Side-chain changes in a nanobody against a bacterial GIY-YIG domain-containing protein

Target sequence: MYFIYILQSLKDQRTYVGYTDNVERRLIQHNSGYVRSTKHRIPFKLVFTEEFEIPAEAKRRELYWKSGAGRRQLKEYFDK

Starting nanobody: EVQLLESGGGEVQPGGSLRLSCAASGFTGSLILSSWYRQAPGKQREWVSTIFSIGSIYYAESVKGRFTISRDNAKNTLYLQMSSLRAEDTAVYYCAKQYLFRPSSRTSIAEEYWGQGTLVTVKP

Here is the predicted structure of the unmutated complex.
Amino acid sequence: MYFIYILQSLKDQRTYVGYTDNVERRLIQHNSGYVRSTKHRIPFKLVFTEEFEIPAEAKRRELYWKSGAGRRQLKEYFDK
Amino acid sequence: EVQLLESGGGEVQPGGSLRLSCAASGFTGSLILSSWYRQAPGKQREWVSTIFSIGSIYYAESVKGRFTISRDNAKNTLYLQMSSLRAEDTAVYYCAKQYLFRPSSRTSIAEEYWGQGTLVTVKP
């Protein structure tokens, strides 16, 4: 199984979108400072995940959440 | 339904100490993290500290070295030990807990539950 995941930094309130085969392990990696791109923004909380059987589907979904349309949808989610 | 109840707030002199508690009940799903936040009058709510279910602990820079987050899993209770308190620590303190919820086989959502808050006043 493959996942996209969305995190929110407790430090700066901005999101991070990623892709993994194990969300729990990946969240630990981020919050332990092992991910160079996010180490200065830890800690992160989880917002949601989407699960896929096919890696290509998860990758396309990751690109969506990084896009302008995806960012607008995330803003609506946080604004309720 | 998760319910959170904070306690331990009150008035304290500068340099003093308080211990906040957050009793939790109604747990469903998998706990991801527990946090303390605070909100001073007229200000935005501010993150204070987080403990993850696996035990990793983090603090906001403004409280490092003065506040200690801890938990007692047997009592389902989260704590915040506050020391060397300053006037700027005056705020309503909230506990929050995040749980993983699976509304479908393909989607997991982190739901966040909040207590009603406990007031901490540090005298000028």

Each effect described here came from a computed assessment of a predicted complex, and none was confirmed by experiment. Numbering is sequential along each chain and follows no antibody scheme.

In the starting model, the binder's CDR3 ran along a target strand, with Arg106, Ser108 and Ala110 making backbone hydrogen bonds to target Glu51, Thr49 and Val47. Binder Leu33 and Glu112 met target Lys45, while CDR2 and framework Trp47 covered target Leu10, Ile28, Asn31, Ile42 and Pro43. Each design made one change to the best design so far, and only improvements were carried forward.

1. The predicted outcome of Tyr58→Trp for target engagement was essentially no change. In CDR2, tryptophan gave up tyrosine's hydrogen bond to the target Asn31 backbone but still lay against Asn31, Ile42 and Pro43. Binder Gln98 also gained contact with target Lys45. The hydrogen bond seemed dispensable while the packing remained.

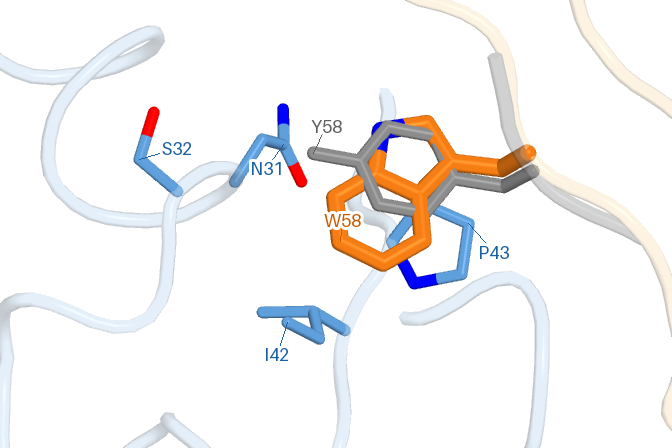
Tyr58→Trp, with the old side chain gray, the new one orange, and target Asn31, Ser32, Ile42 and Pro43 blue. Dashes in these pictures mark polar contacts in a single prediction; the text goes by what most predictions agree on, which may be fewer bonds.

2. Ala110→Trp seemed not to matter for modelled binding. This CDR3 residue kept its backbone bond to target Val47 and extended its packing from Leu46 and Val47 to Phe48 and Thr49. Covering more of the strand brought no evident benefit.

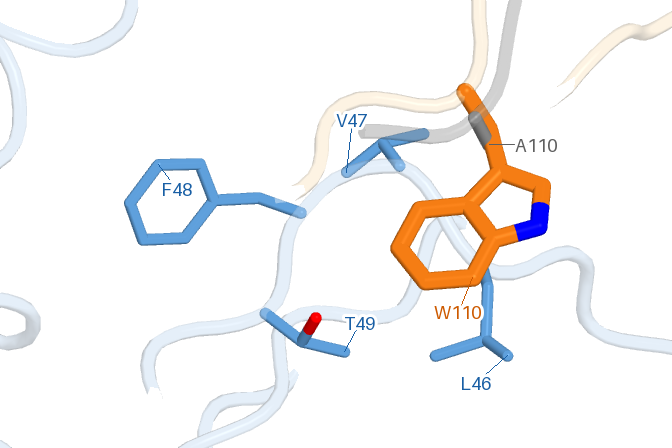
Ala110→Trp beside target Leu46, Val47, Phe48 and Thr49.

3. Ser105→Thr was a probable wash in the prediction. Both side chains only grazed target Glu51 from CDR3, so the added methyl group presumably had little to rest against.

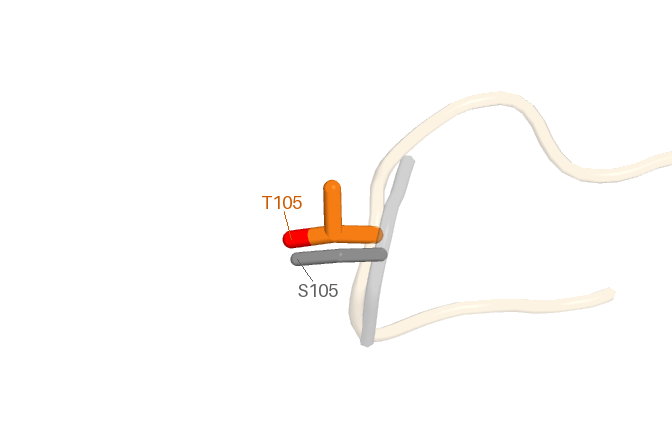
Ser105→Thr, with no target residue near enough to draw.

4. Ser105→Phe was classed as neutral for predicted affinity. Even a large aromatic ring hardly reached target Glu51. Elsewhere, binder Ala110 gained a backbone hydrogen bond to target Tyr77, without apparent advantage.

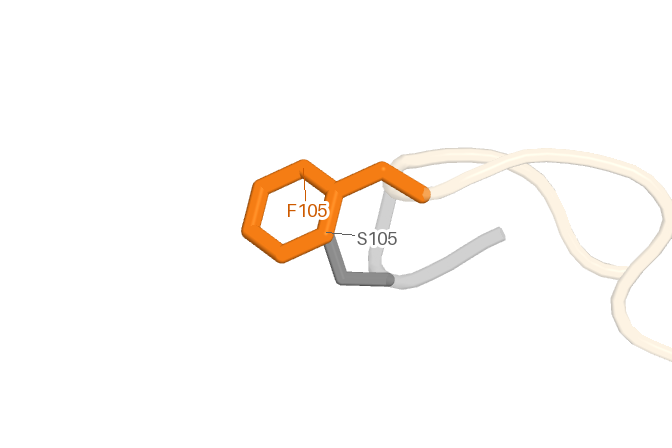
Ser105→Phe, with no target residue in drawing range.

5. With Leu100→Trp, computed binding was about the same. Leucine in CDR3 had only brushed target Leu46, whereas tryptophan packed against Leu46 and Thr49. Binder Ile109 gained target Phe48, but binder Phe52 lost target Pro43, and these effects may have cancelled.

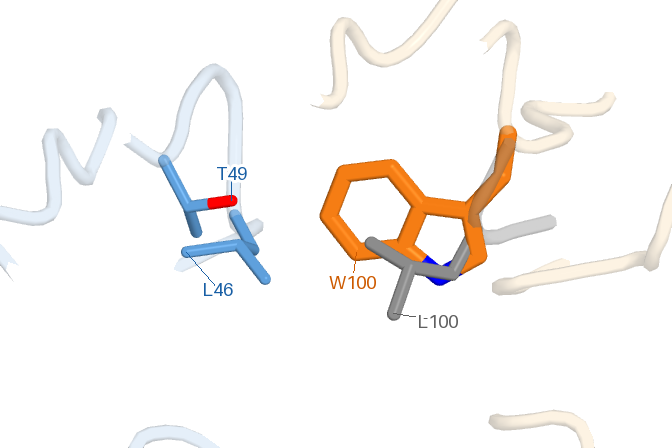
Leu100→Trp beside target Leu46 and Thr49.

6. Following Ala110→Leu, the nanobody was expected to bind less tightly. Alanine had rested on target Leu46 and Val47 and bonded to the Val47 backbone, but the variant could not be placed reliably. Size alone did not explain this, since the larger tryptophan had been tolerated.

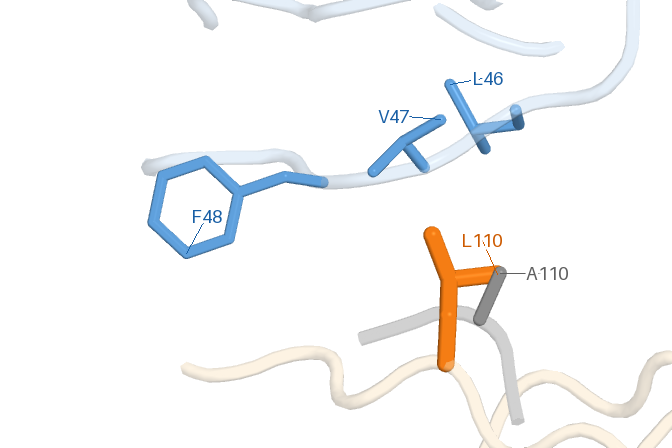
Ala110→Leu with target Leu46, Val47 and Phe48.

7. The outcome of Leu33→Glu was a predicted loss of engagement. Leucine in CDR1 had leaned on target Lys45, and glutamate yielded no dependable complex despite its complementary charge. The position probably needed nonpolar contact with the hydrocarbon stem of the lysine.

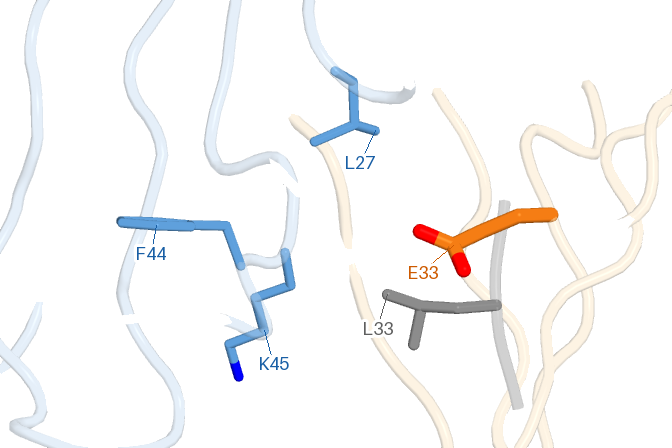
Leu33→Glu with target Leu27, Phe44 and Lys45.

8. Arg106→Tyr appeared to make little difference to predicted binding. The CDR3 backbone bond to target Glu51 gave way to glancing contacts with target Met1, Phe3 and Glu51, suggesting that this end of the strand pairing contributed little.

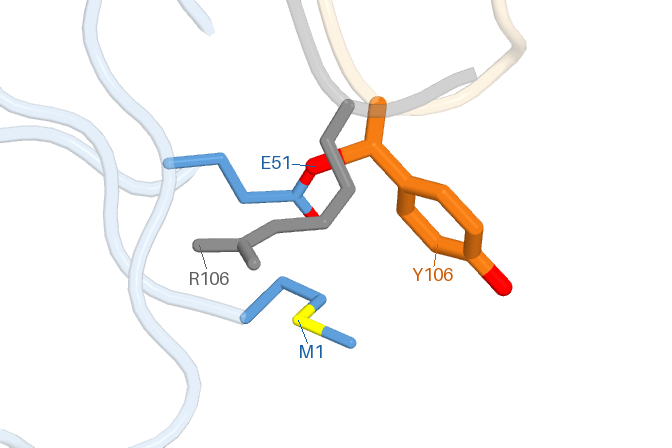
Arg106→Tyr near target Met1 and Glu51, with the old binder laid onto the new pose.

9. Arg106→Asn was modelled as a probable wash. Asparagine sat against target Glu51 without the backbone bond. Neither that bond nor arginine's positive charge appeared essential.

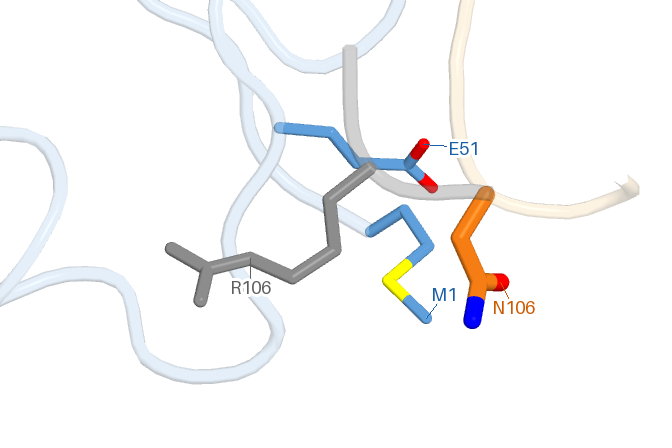
Arg106→Asn near target Met1 and Glu51, with the old binder superimposed on the new pose.

10. Glu112→Tyr was predicted to reduce affinity. It removed the CDR3 carboxylate that had formed a salt bridge with target Lys45, and no trustworthy arrangement emerged. A neutral ring apparently could not replace the charge pairing.

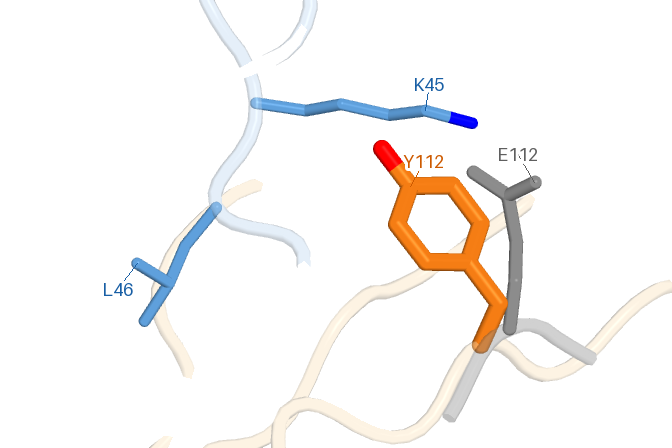
Glu112→Tyr with target Lys45 and Leu46.

11. With Leu33→Phe, modelled binding suffered. Where leucine had fitted against target Lys45, phenylalanine left the binder's placement uncertain. Taken with the glutamate result, this suggested that shape mattered here as well as hydrophobicity.

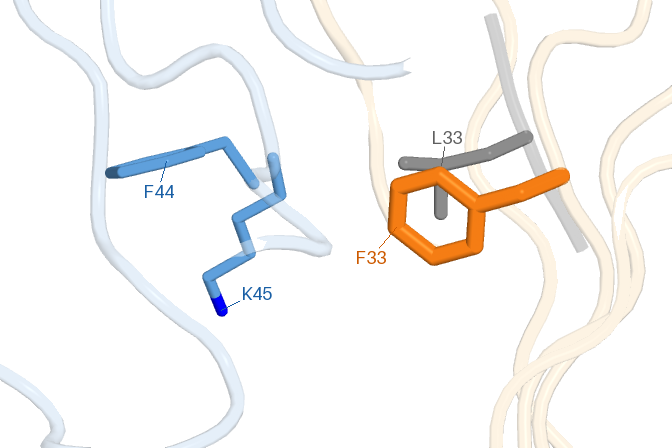
Leu33→Phe with target Phe44 and Lys45.

12. Following Ser105→Lys, the nanobody was expected to bind about as tightly as the best design so far. Like serine, lysine only skimmed target Glu51, forming no salt bridge, and binder Phe52 lost contact with target Pro43. Position 105 seemed too peripheral for its chemistry to count.

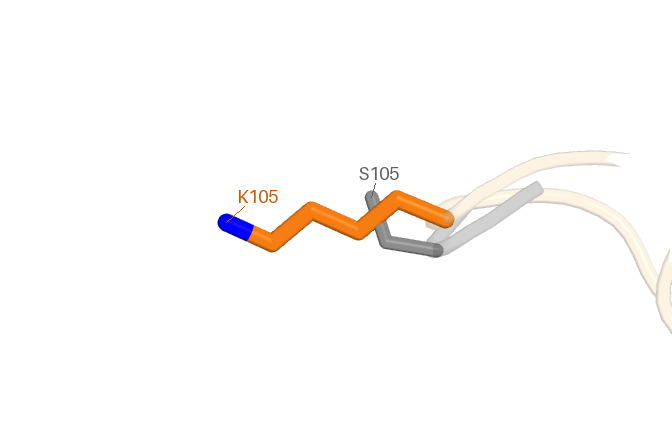
Ser105→Lys, with no target residue close enough to show.

13. The predicted outcome of Gln98→Leu was an improvement, and the change was carried forward. This CDR3 position traded a hydrogen bond to the target Leu46 backbone for packing against Lys45. Binder Arg106 gained packing with target Glu51, and binder Thr107 and Ile109 with target Phe48, although binder Phe52 lost target Pro43. A nonpolar neighbor for the lysine stem may have helped seat the whole loop.

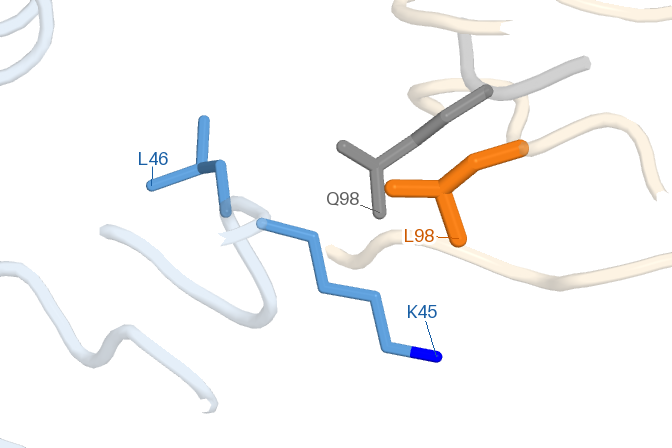
Gln98→Leu beside target Lys45 and Leu46.

14. Ile54→Tyr seemed to help predicted binding and was kept alongside Leu98. In CDR2, tyrosine preserved the contact with target Ile28 and added a hydrogen bond to Asn31. A ring with a polar tip plausibly suited this mixed patch. Binder Leu100 also settled against target Leu46, while binder Arg106 lost its packing with target Glu51.

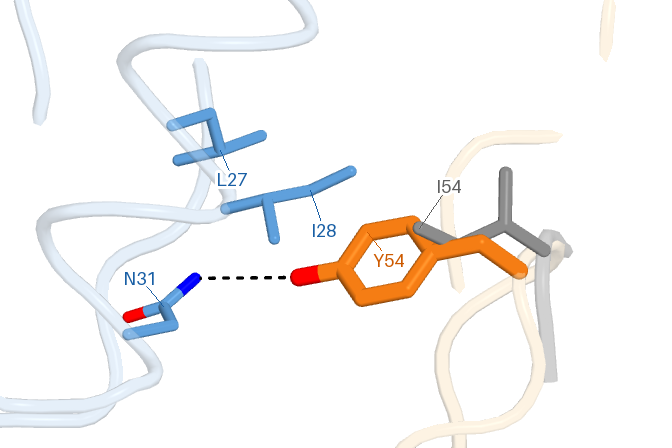
Ile54→Tyr beside target Leu27, Ile28 and Asn31.

15. Ser108→Leu was a probable impairment, and a large one in the prediction. Serine had bonded backbone to backbone with target Thr49, midway along the CDR3 pairing, and leucine gave no convincing complex. The bulkier side chain may have disturbed that pairing, though the contacts did not establish how.

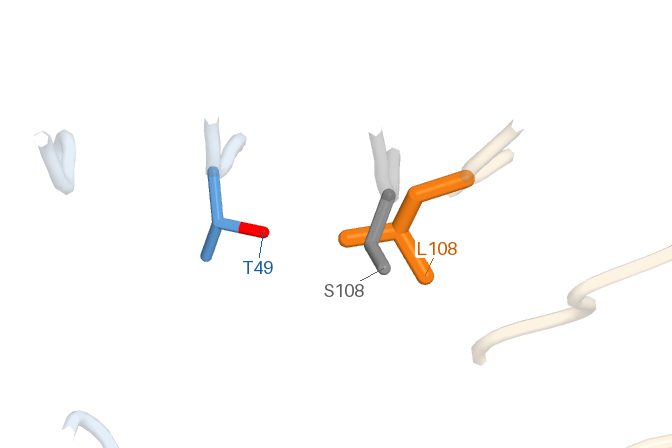
Ser108→Leu near target Thr49, with the variant laid onto the earlier design's pose.

16. Leu33→Gln was classed as strongly reducing predicted affinity. Glutamine still lay against target Lys45, so the contacts did not explain the drop. A need for a nonpolar side chain of leucine's shape would fit the glutamate, phenylalanine and glutamine results alike.

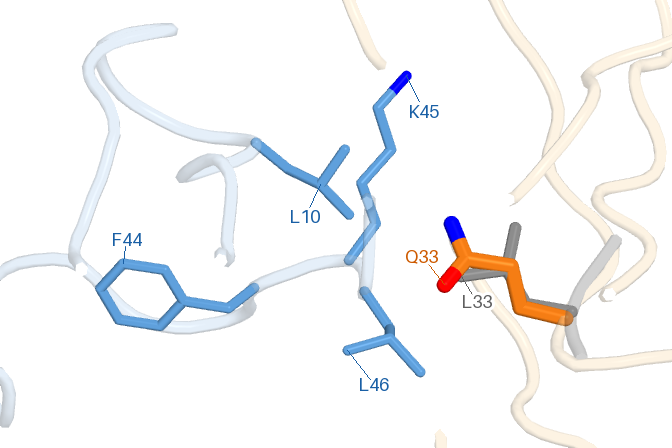
Leu33→Gln with target Leu10, Phe44, Lys45 and Leu46.

17. With Ile32→Leu, computed binding improved, and the change joined Leu98 and Tyr54. Isoleucine in CDR1 had scarcely reached target Leu46, whereas leucine packed against it. Moving the branch one carbon outward probably gave a closer hydrophobic fit. A salt bridge also appeared between binder Glu111 and target Lys80.

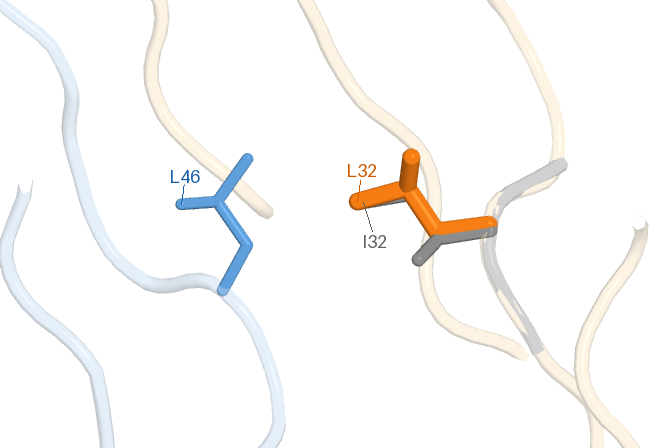
Ile32→Leu beside target Leu46.

18. Following Tyr58→His, the nanobody was expected to bind less tightly. Tyrosine's hydrogen bond to target Asn31 and its packing with Asn31 and Pro43 gave way to contact with Ile28 as the binder shifted. Binder Leu33 left target Lys45, binder Tyr37 replaced Trp47 against target Leu10 and Pro43, and binder Gln44 met target Lys11. Since tryptophan had been tolerated in an earlier design, the smaller, more polar ring was a likelier cause than the missing hydrogen bond.

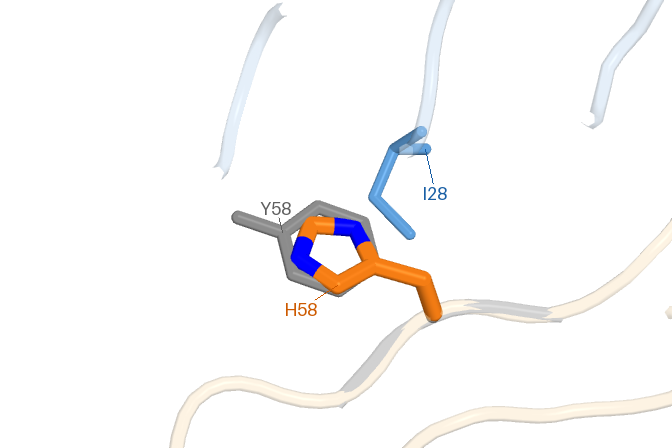
Tyr58→His near target Ile28, with the old binder overlaid on the new pose.

19. The outcome of Phe52→Trp was a large predicted loss of engagement. Phenylalanine in CDR2 was again touching target Pro43 in the best design so far, and tryptophan produced no reliable placement. That contact had come and gone without evident cost, so crowding by the larger ring was a more plausible explanation than its loss.

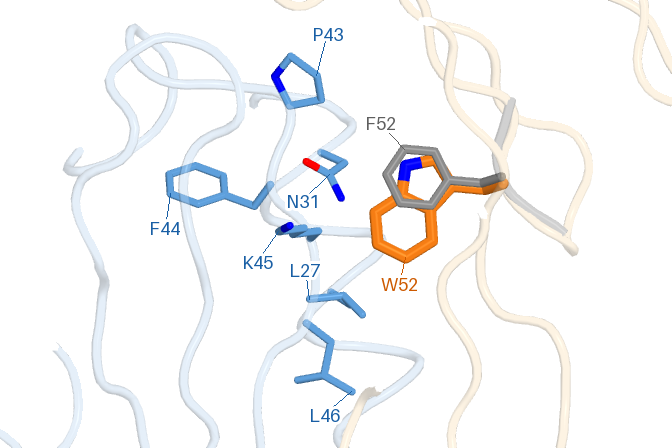
Phe52→Trp with target Leu27, Asn31, Pro43, Phe44, Lys45 and Leu46.

The best design overall combined Ile32→Leu, Ile54→Tyr and Gln98→Leu. Its interface was modelled with confidence, and its predicted binding was far better than that of the starting nanobody.

Final nanobody: EVQLLESGGGEVQPGGSLRLSCAASGFTGSLLLSSWYRQAPGKQREWVSTIFSYGSIYYAESVKGRFTISRDNAKNTLYLQMSSLRAEDTAVYYCAKLYLFRPSSRTSIAEEYWGQGTLVTVKP

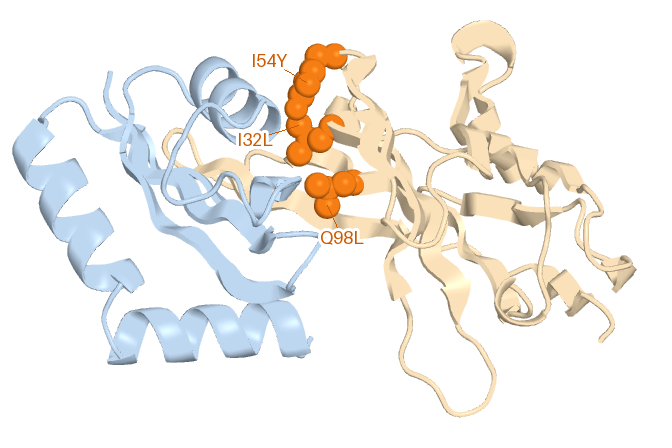
The final complex, with the target pale blue, the binder pale orange and the side chains that differ from the start as orange spheres.

The predictions favored a binder that paired its CDR3 backbone with target Val47 and Thr49, keeping serine at 108 and alanine at 110, where tryptophan was also tolerated. They favored aliphatic packing around target Lys45 and Leu46, from leucines at binder positions 32, 33 and 98, with Glu112 answering the lysine's charge. Over target Ile28, Asn31 and Pro43, they favored aromatic CDR2 residues: phenylalanine at 52, a hydrogen-bonding tyrosine at 54, and tyrosine or tryptophan at 58. Binder Trp47 and Thr50 covered target Leu10, and binder Glu111 paired with target Lys80, but none of these was varied.

Binder positions 100, 105 and 106 accepted the replacements tried without benefit. The choices to avoid, on these predictions, were glutamate, glutamine or phenylalanine at 33, tryptophan at 52, histidine at 58, leucine at 108 or 110, and tyrosine in place of the acidic residue at 112.